Researcher: What surface does the binder cover on this target, the ribosomal protein S18 acetylase RimI from Geodermatophilaceae?

The target sequence is MREESEEPDLRWRTADAADLPFIQVAELDYIRAHEPDQEAAWLAVVDRNRQLWAENLERTTVAEVGGTPVGYGMWAVLEGVATVVTLHVAPAHRRSGLGRRLLDTVGDDARRSGHDVLALGVHRENPARHLYESAGFTLTGEDGDYLLFRRDLDG

The starting design, a 63-residue minibinder, is SSSDDDDDELIRRFEELKRRFMAEEREAAEAGDDALAEGLKLLAKRELAAFRFLLQEIERRRQ

Predicted starting complex, target first:
């Protein structure tokens, strides 16, 4: 399947503090596109979200093409549960399978860190739901407008 | 037993976390800061959702 060959300059690295503006812009772009009525609320707590992201940079994988960040996946331990807290693929790269690869990389990192489950919540209107289902996540419940998913991580 | 003690501790942590989020939300609403009150609800959903997953596992084991 040559059409699905890896991007020639695709590279993977762990995030650092210089990636925080990229994460914040990507998150704001998502809110404006898919949850615009939540923008004021999101901005009111953006500093707390930035703190969460800063605390979890070591659990964050950045995908680069030609030296330019084009996506990332971050997991955190929330109350003892490994949880995907933000995931992004730049629009130009969404047809390339990058989102699934980022989820696999995040899952491998969580497994190597001793976790056997990866959880996430996603807004019911977020099209990434299909990505999570295709990546082996299963629906476990709902909390308001959010769907709760889990994936068992093989050791 | 130690397993029941661990489950009881998790339930206590959930209730304490929930009380703290509700207090912050109330304080913001009483101050008239509706954006902050709603933003605090968004943060709480993420944390409480992780706890809800763990509580579901406790319930499942009891069956």

Modeller: The binder's second helix lies across a helical patch of the target, around Ala41, Val45 and Arg48, and across strands bearing Val81, Leu148 and Arg150. Both binder helices reach the target's loop residue Glu79. All structures and binding outcomes here are computed, not measured.

Researcher: Binder Arg46 hydrogen-bonds to target Asn49, and binder Phe53 rests against Val81, Val117 and Arg150. Arg46→Phe with Phe53→Gln: good idea or bad idea for binding?

Modeller: Bad idea; predicted binding drops, and no reliable pose emerges. Losing a hydrogen bond or putting a polar amide against valines could each be responsible. The starting design remains the parent sequence, the best so far.

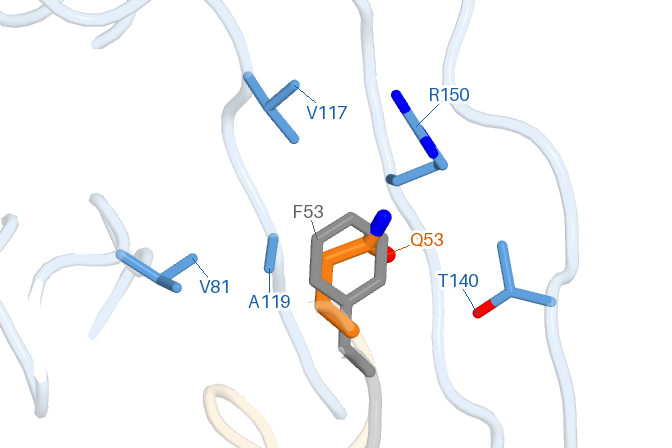
Phe53→Gln near target Val81, Val117 and Arg150, with the old side chain gray, the new one orange and target residues blue. In every panel, a dashed line is a polar contact in that particular model; the text follows the consensus of the predictions, so the two can differ.

Researcher: Binder Gly39 grazes target Ala41 and Val45, Phe51 contacts Glu79, and Leu54 contacts Val81. Does it bind better with Gly39→Ser, Phe51→Leu and Leu54→Ile?

Modeller: No, it is predicted to be far worse, with no dependable placement. Serine may crowd a close approach, or the reshaped hydrophobic side chains may fit poorly. All three are dropped.

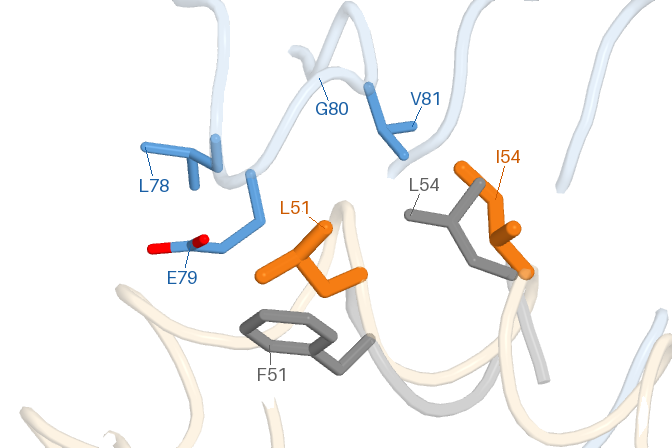
Leu54→Ile and Phe51→Leu, overlaid on the parent's pose, near target Leu78, Glu79 and Val81.

Researcher: Binder Leu42 brushes target Gln38, Ala41 and Trp42, while Glu57 forms a salt bridge with Arg150. What do Leu42→Gly and Glu57→Asp do to the strength of the complex?

Modeller: Nothing notable in the prediction. Gly42 makes no lasting contact, and Asp57 keeps the salt bridge. Apparently the leucine adds little and a shorter acid suffices. The parent sequence stays.

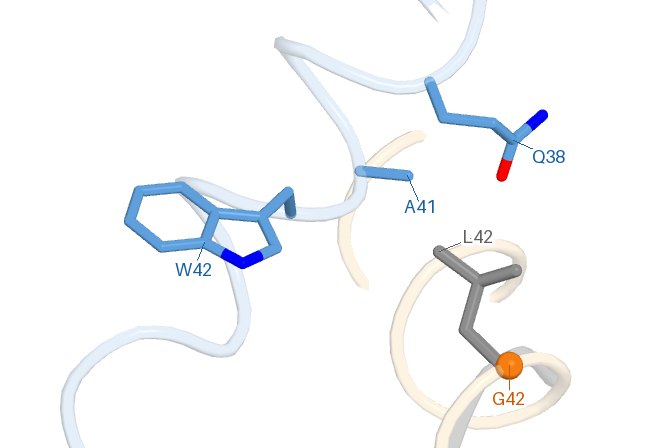
Leu42→Gly beside target Gln38, Ala41 and Trp42.

Researcher: Binder Glu38 sits against target Ala41, and Leu40 only skims Val45 and Arg48. Are Glu38→Arg and Leu40→Trp a good idea?

Modeller: A bad one; computed binding falls and the pose becomes uncertain. The charge reversal or the bulky indole could be responsible. Neither is kept.

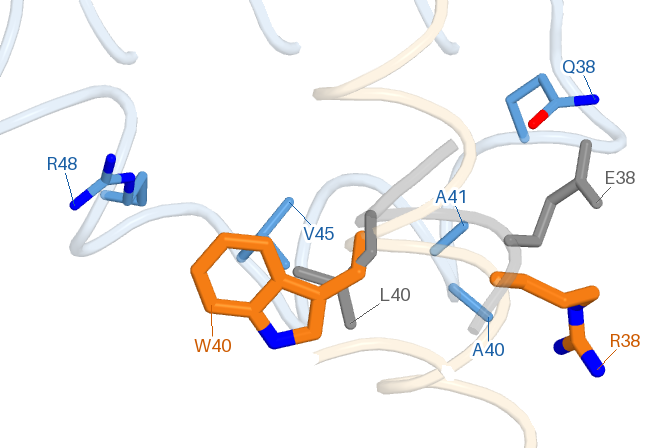
Glu38→Arg and Leu40→Trp near target Ala41, Val45 and Arg48.

Researcher: Binder Glu47 lies close to target Glu79, another negative charge. Is binding better with Glu47→Ile?

Modeller: No, the prediction is far worse, without a trustworthy pose, so Glu47 stays. Removing a repulsion ought to help, and the contacts don't explain this. Perhaps a beta-branched, hydrophobic residue suits this polar spot on the helix poorly.

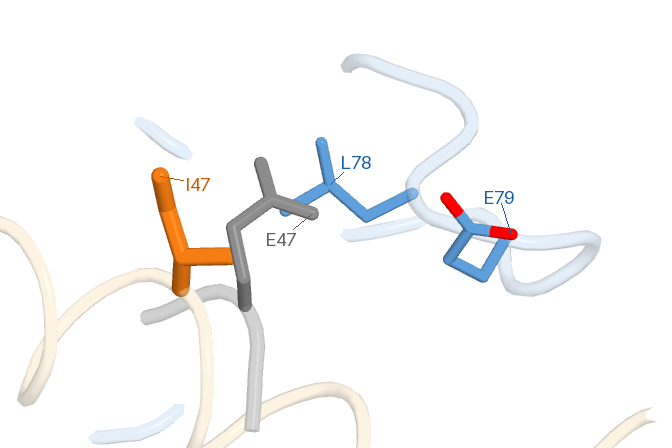
Glu47→Ile beside target Leu78 and Glu79.

Researcher: Binder Lys45 leans on target Tyr146, Ala49 hardly reaches Leu148, and Ala50 contacts Leu78. What do Lys45→Arg, Ala49→Leu and Ala50→Gly do to the complex?

Modeller: They greatly strengthen it in the model, and this candidate becomes the parent sequence. Arg45 keeps the Tyr146 contact, Leu49 reaches Thr83, Leu120 and Gly121, and Gly50 only brushes the target. Binder Arg52 also gains Asp143, and Phe53 gains Ala119. Plausibly leucine fills empty space while glycine lets the helix settle closer, though no swap can be credited alone.

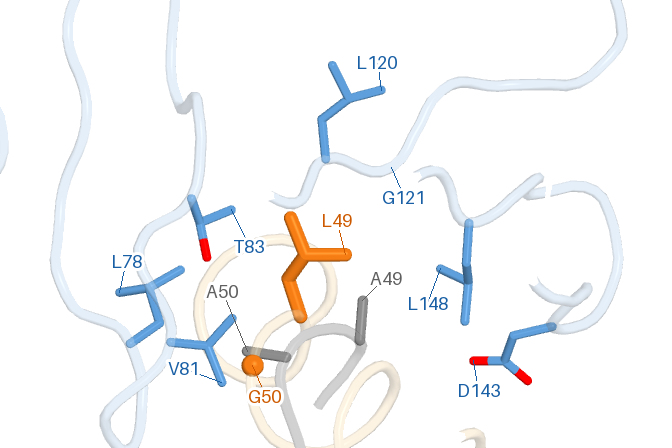
Ala49→Leu and Ala50→Gly among target Leu78, Val81, Thr83, Leu120 and Gly121.

Researcher: Binder Ala35 touches target Ala40, and Leu36 touches Ala44. Ala35→Ile with Leu36→Val: good or bad for binding?

Modeller: Bad; expected affinity falls, so neither is kept. Ile35 still meets Ala40, but Val36 scarcely reaches Ala44 and Val45. Shorter reach may matter, as may two adjacent beta-branched residues, which favor helices less.

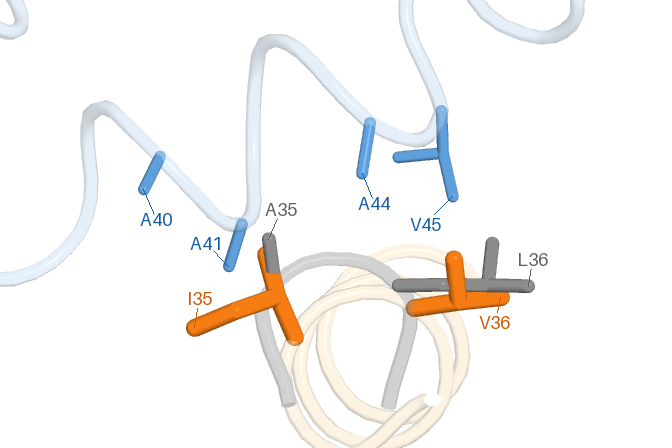
Ala35→Ile and Leu36→Val facing target Ala40, Ala44 and Val45.

Researcher: Binder Leu40 lightly touches target Val45 and Arg48, as Gly50 does Leu78, Glu79 and Val81. Does the candidate with Leu40→Gly and Gly50→Gln bind better?

Modeller: No, far worse by prediction, and it has no convincing pose. Glutamine may not fit against the strand, and glycine at 40 may loosen the helix. Both are discarded.

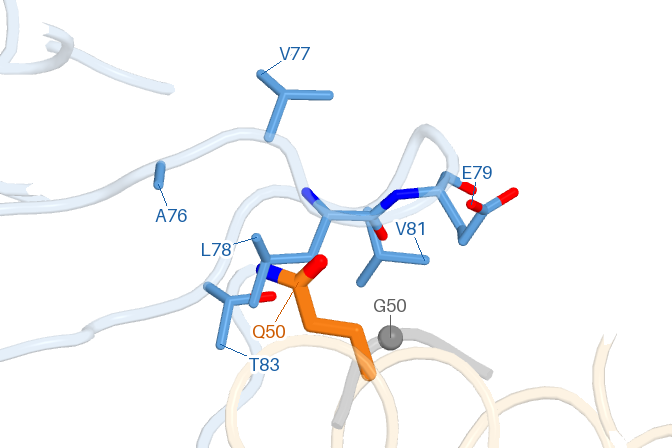
Gly50→Gln, overlaid on the parent's pose, near target Leu78, Glu79, Val81 and Thr83.

Researcher: Binder Phe51 lies against target Glu79, and Arg52 makes a salt bridge with Asp143. How do Phe51→Trp and Arg52→Lys affect the complex's strength?

Modeller: They weaken it in the model and are dropped. Yet Trp51 adds a hydrogen bond to Glu79, Lys52 keeps the salt bridge, and binder Arg46 gains Val85. These contacts don't account for the loss.

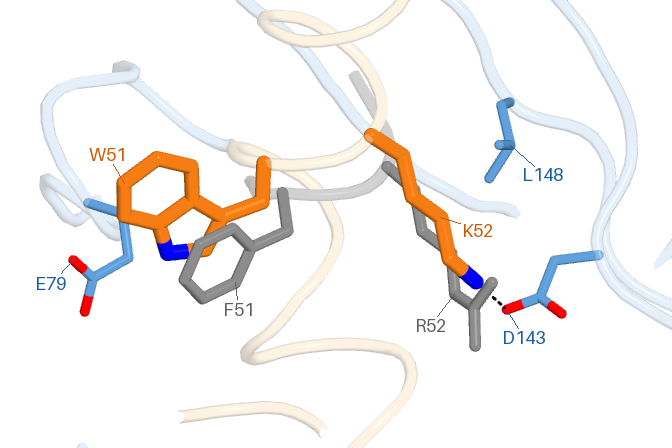
Arg52→Lys and Phe51→Trp with target Glu79, Asp143 and Leu148.

Researcher: Binder Leu40 and Gly50 still just graze the target, near Val45 and Val81 respectively. Are Leu40→Asp and Gly50→Ile a good idea?

Modeller: A bad idea; predicted binding drops steeply, with no reliable pose, and the parent sequence stands. Crowding at 50 would fit the glutamine result too, but both candidates also remove Leu40.

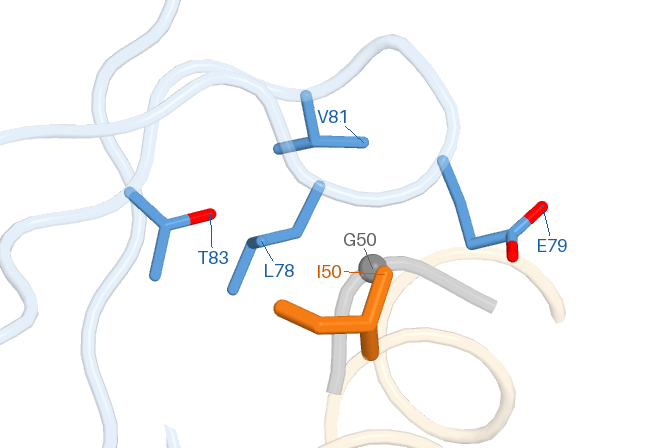
Gly50→Ile near target Leu78, Glu79, Val81 and Thr83.

Researcher: Binder Leu42 now contacts target Ala41, and Phe53 covers Val81, Val117, Ala119 and Arg150. Is binding better with Leu42→Met and Phe53→Val?

Modeller: Yes, better as modelled, and both enter the parent sequence. Met42 spans Gln38, Ala41 and Trp42, while Val53 meets Ala119, Leu148 and Arg150. Binder Leu17 and Arg46 pick up Glu79 and Leu78 respectively, although Leu49 loses Thr83 and Gly121, and Glu57 loses its salt bridge. The smaller valine may let the helix seat differently on the strands.

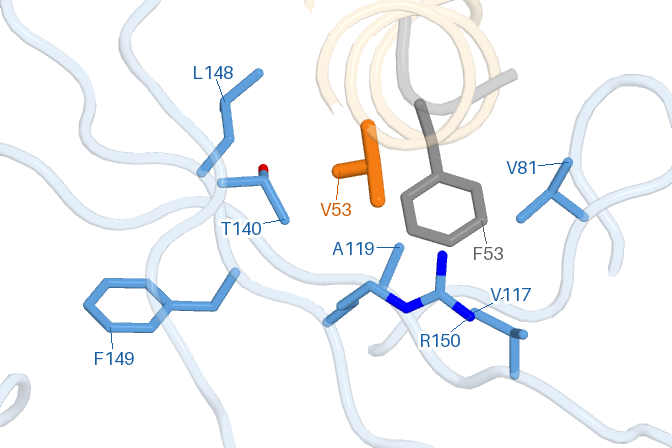
Phe53→Val among target Val81, Val117, Ala119, Leu148 and Arg150.

Researcher: Binder Leu17 rests on target Glu79, and Gly39 skims Ala41 and Val45. What do Leu17→Gln and Gly39→Ile do to the complex?

Modeller: They are predicted to weaken it greatly, leaving the pose unresolved, so neither stays. As with serine, a side chain at 39 may collide with the target helix, though losing Leu17's packing could also matter.

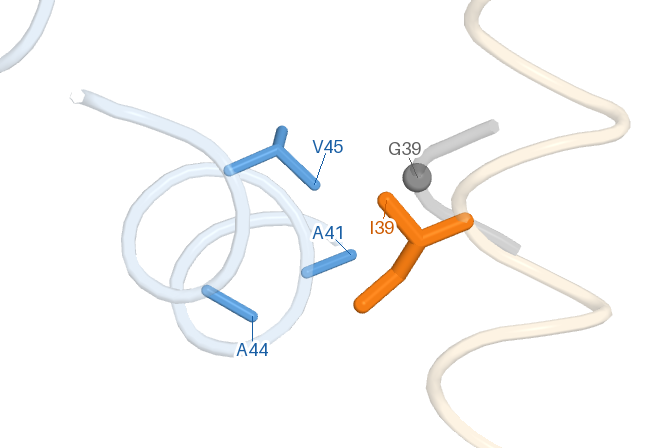
Gly39→Ile facing target Ala41, Ala44 and Val45.

Researcher: Binder Phe51 still contacts target Glu79. Phe51→Met: good idea or bad?

Modeller: Good idea; predicted affinity rises, and this single swap joins the parent sequence. Met51 keeps the Glu79 contact, and binder Glu47 now packs there too. A slender, flexible chain may fit this loop better than rings or branched leucine, although the leucine and tryptophan came with other swaps.

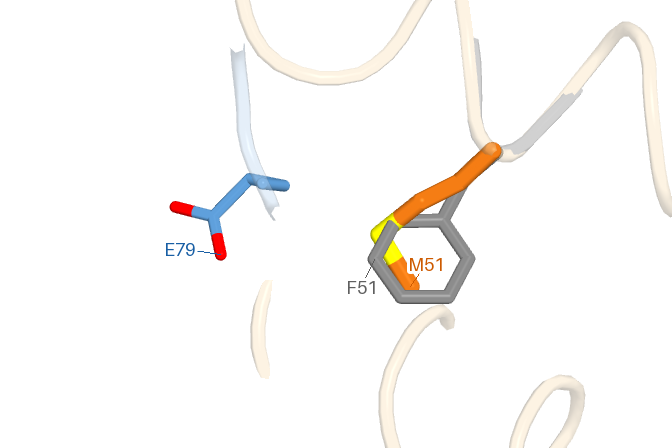
Phe51→Met beside target Glu79.

Researcher: Binder Gly50 brushes target Val81, Thr83 and Ala119, Leu54 contacts Val81, and Glu57 hardly reaches Arg150. Do Gly50→Glu, Leu54→Trp and Glu57→Tyr give better binding?

Modeller: No, computed binding is far worse, and all are dropped. Glu50 presses on Val81, while neither aromatic holds a contact. Binder Glu47 loses its packing on Glu79, Leu49 loses Ala119, and Gln56 loses a hydrogen bond to the Gly141 backbone. Added bulk may lift the helix away.

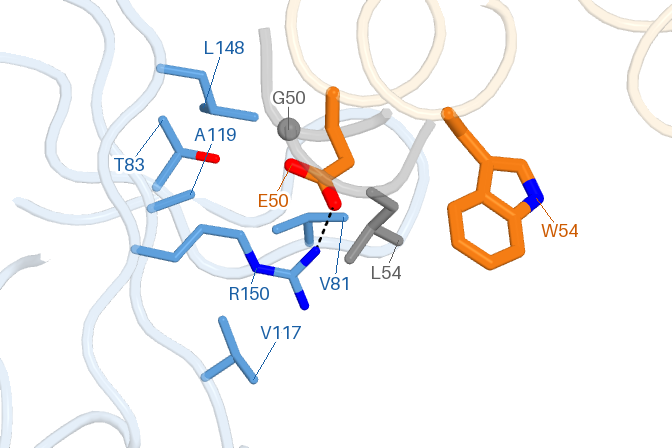
Gly50→Glu and Leu54→Trp near target Val81, Thr83, Val117 and Ala119.

Researcher: Binder Arg45 pairs with target Asp143 and leans on Tyr146, Gly50 grazes Val81, and Val53 contacts Ala119, Leu148, Phe149 and Arg150. What do Arg45→Asn, Gly50→Ala and Val53→Phe do to the complex?

Modeller: They weaken it greatly in the prediction, so the parent sequence holds. Asn45 loses both partners, Ala50 meets Leu78 and Val81, and Phe53 regains Val81 and Val117. Binder Leu49 trades Ala119 for Gly121, Arg52 leaves Leu148, and Gln56 loses the Gly141 bond. The lost salt bridge and a shifted helix could both contribute.

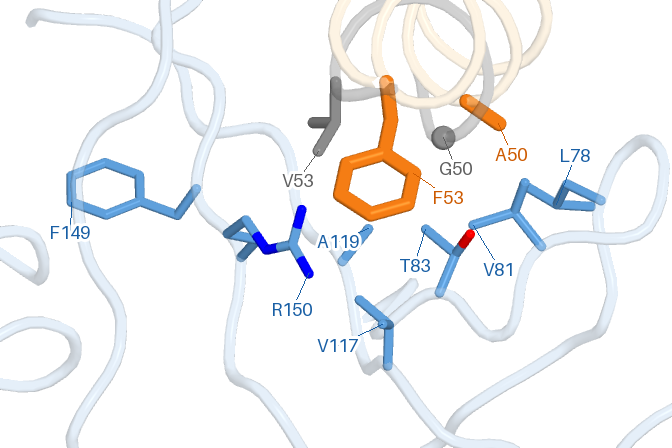
Val53→Phe and Gly50→Ala among target Leu78, Val81, Val117, Ala119 and Arg150.

Researcher: Binder Leu43 lies on target Val45 and Arg48, and Gln56 hydrogen-bonds to Thr140 and the backbone of Gly141 and Glu142. Are Leu43→Ala and Gln56→Asn good or bad for binding?

Modeller: Neither, really; modelled binding holds steady, and the parent sequence is unchanged. Ala43 loses contact, while Asn56 bonds to Thr140's side chain and backbone. Binder Glu47 and Val53 lose their packing on Glu79 and Leu148 respectively. Leu43's contacts seem dispensable, and a shorter amide still finds partners.

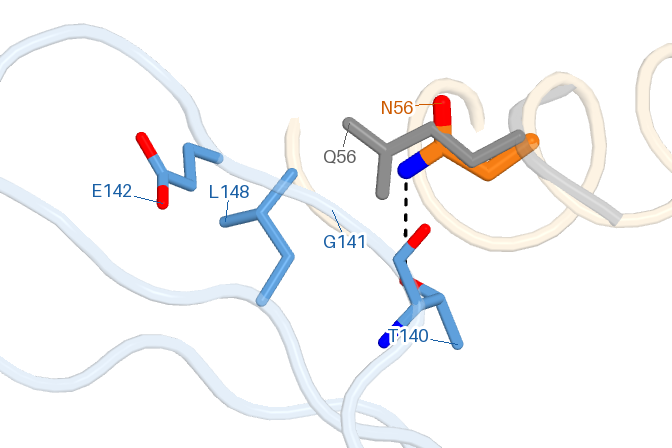
Gln56→Asn beside target Thr140, Gly141 and Glu142.

Researcher: Binder Glu38 touches target Ala41, and Met42 touches Ala41 and Trp42. Does it bind better with Glu38→Arg and Met42→Ser?

Modeller: No, about the same by prediction, so neither is adopted. Arg38 skims Ala40 and Ala41, Ser42 makes no lasting contact, and binder Glu57 regains its Arg150 salt bridge. This tolerance hints that Leu40→Trp caused the earlier loss alongside Glu38→Arg, and that Phe53→Val drove the gain alongside Leu42→Met.

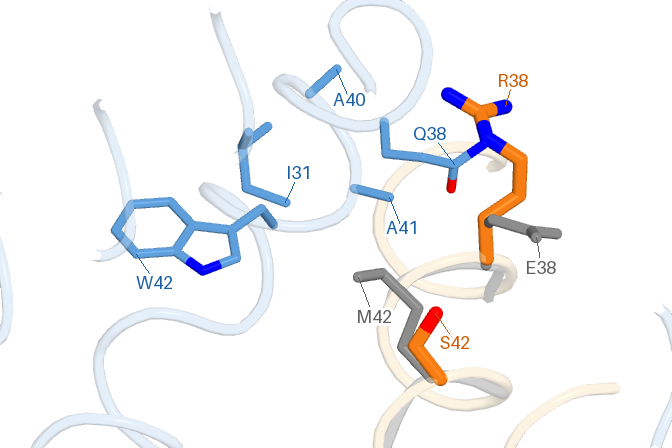
Glu38→Arg and Met42→Ser near target Ala40, Ala41 and Trp42.

Researcher: Which design is best overall?

Modeller: The one carrying Leu42→Met, Lys45→Arg, Ala49→Leu, Ala50→Gly, Phe51→Met and Phe53→Val. It is predicted to bind far better than the start, with a confidently modelled interface.

Its sequence is SSSDDDDDELIRRFEELKRRFMAEEREAAEAGDDALAEGLKMLARRELLGMRVLLQEIERRRQ

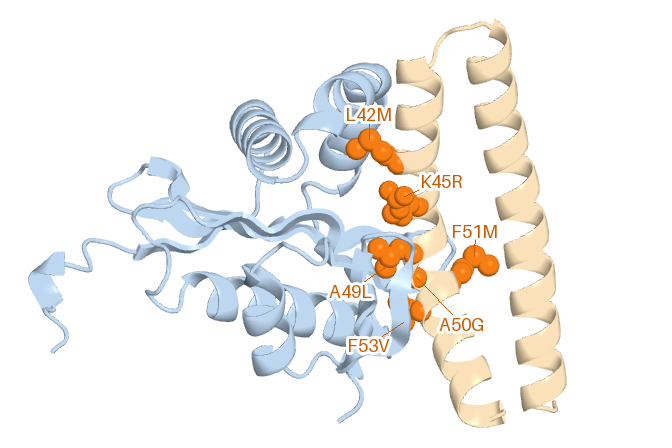
The final complex, with the target pale blue, the binder pale orange and side chains that differ from the start as orange spheres.

Researcher: What does this target want from a binder?

Modeller: The predictions favor a helix lying close against the target's strands, with binder Leu49 on Ala119, Leu120 and Leu148, a compact Val53 beside it, glycine at 50 and Leu54 on Val81. Around that hydrophobic center, they favor arginines at binder positions 45 and 52 for target Asp143, an amide at 56 for Thr140, and Arg46 bonded to Asn49. At target Glu79, they favor Met51 and, despite its charge, Glu47, with binder Arg13 and Leu17 also in contact.

Binder positions 38, 42 and 43 look tolerant. The predictions argue against isoleucine at 47 and, less firmly because those swaps came in groups, against adding side chains at 39 or 50, replacing Leu40, or placing large rings at 51, 53 or 54.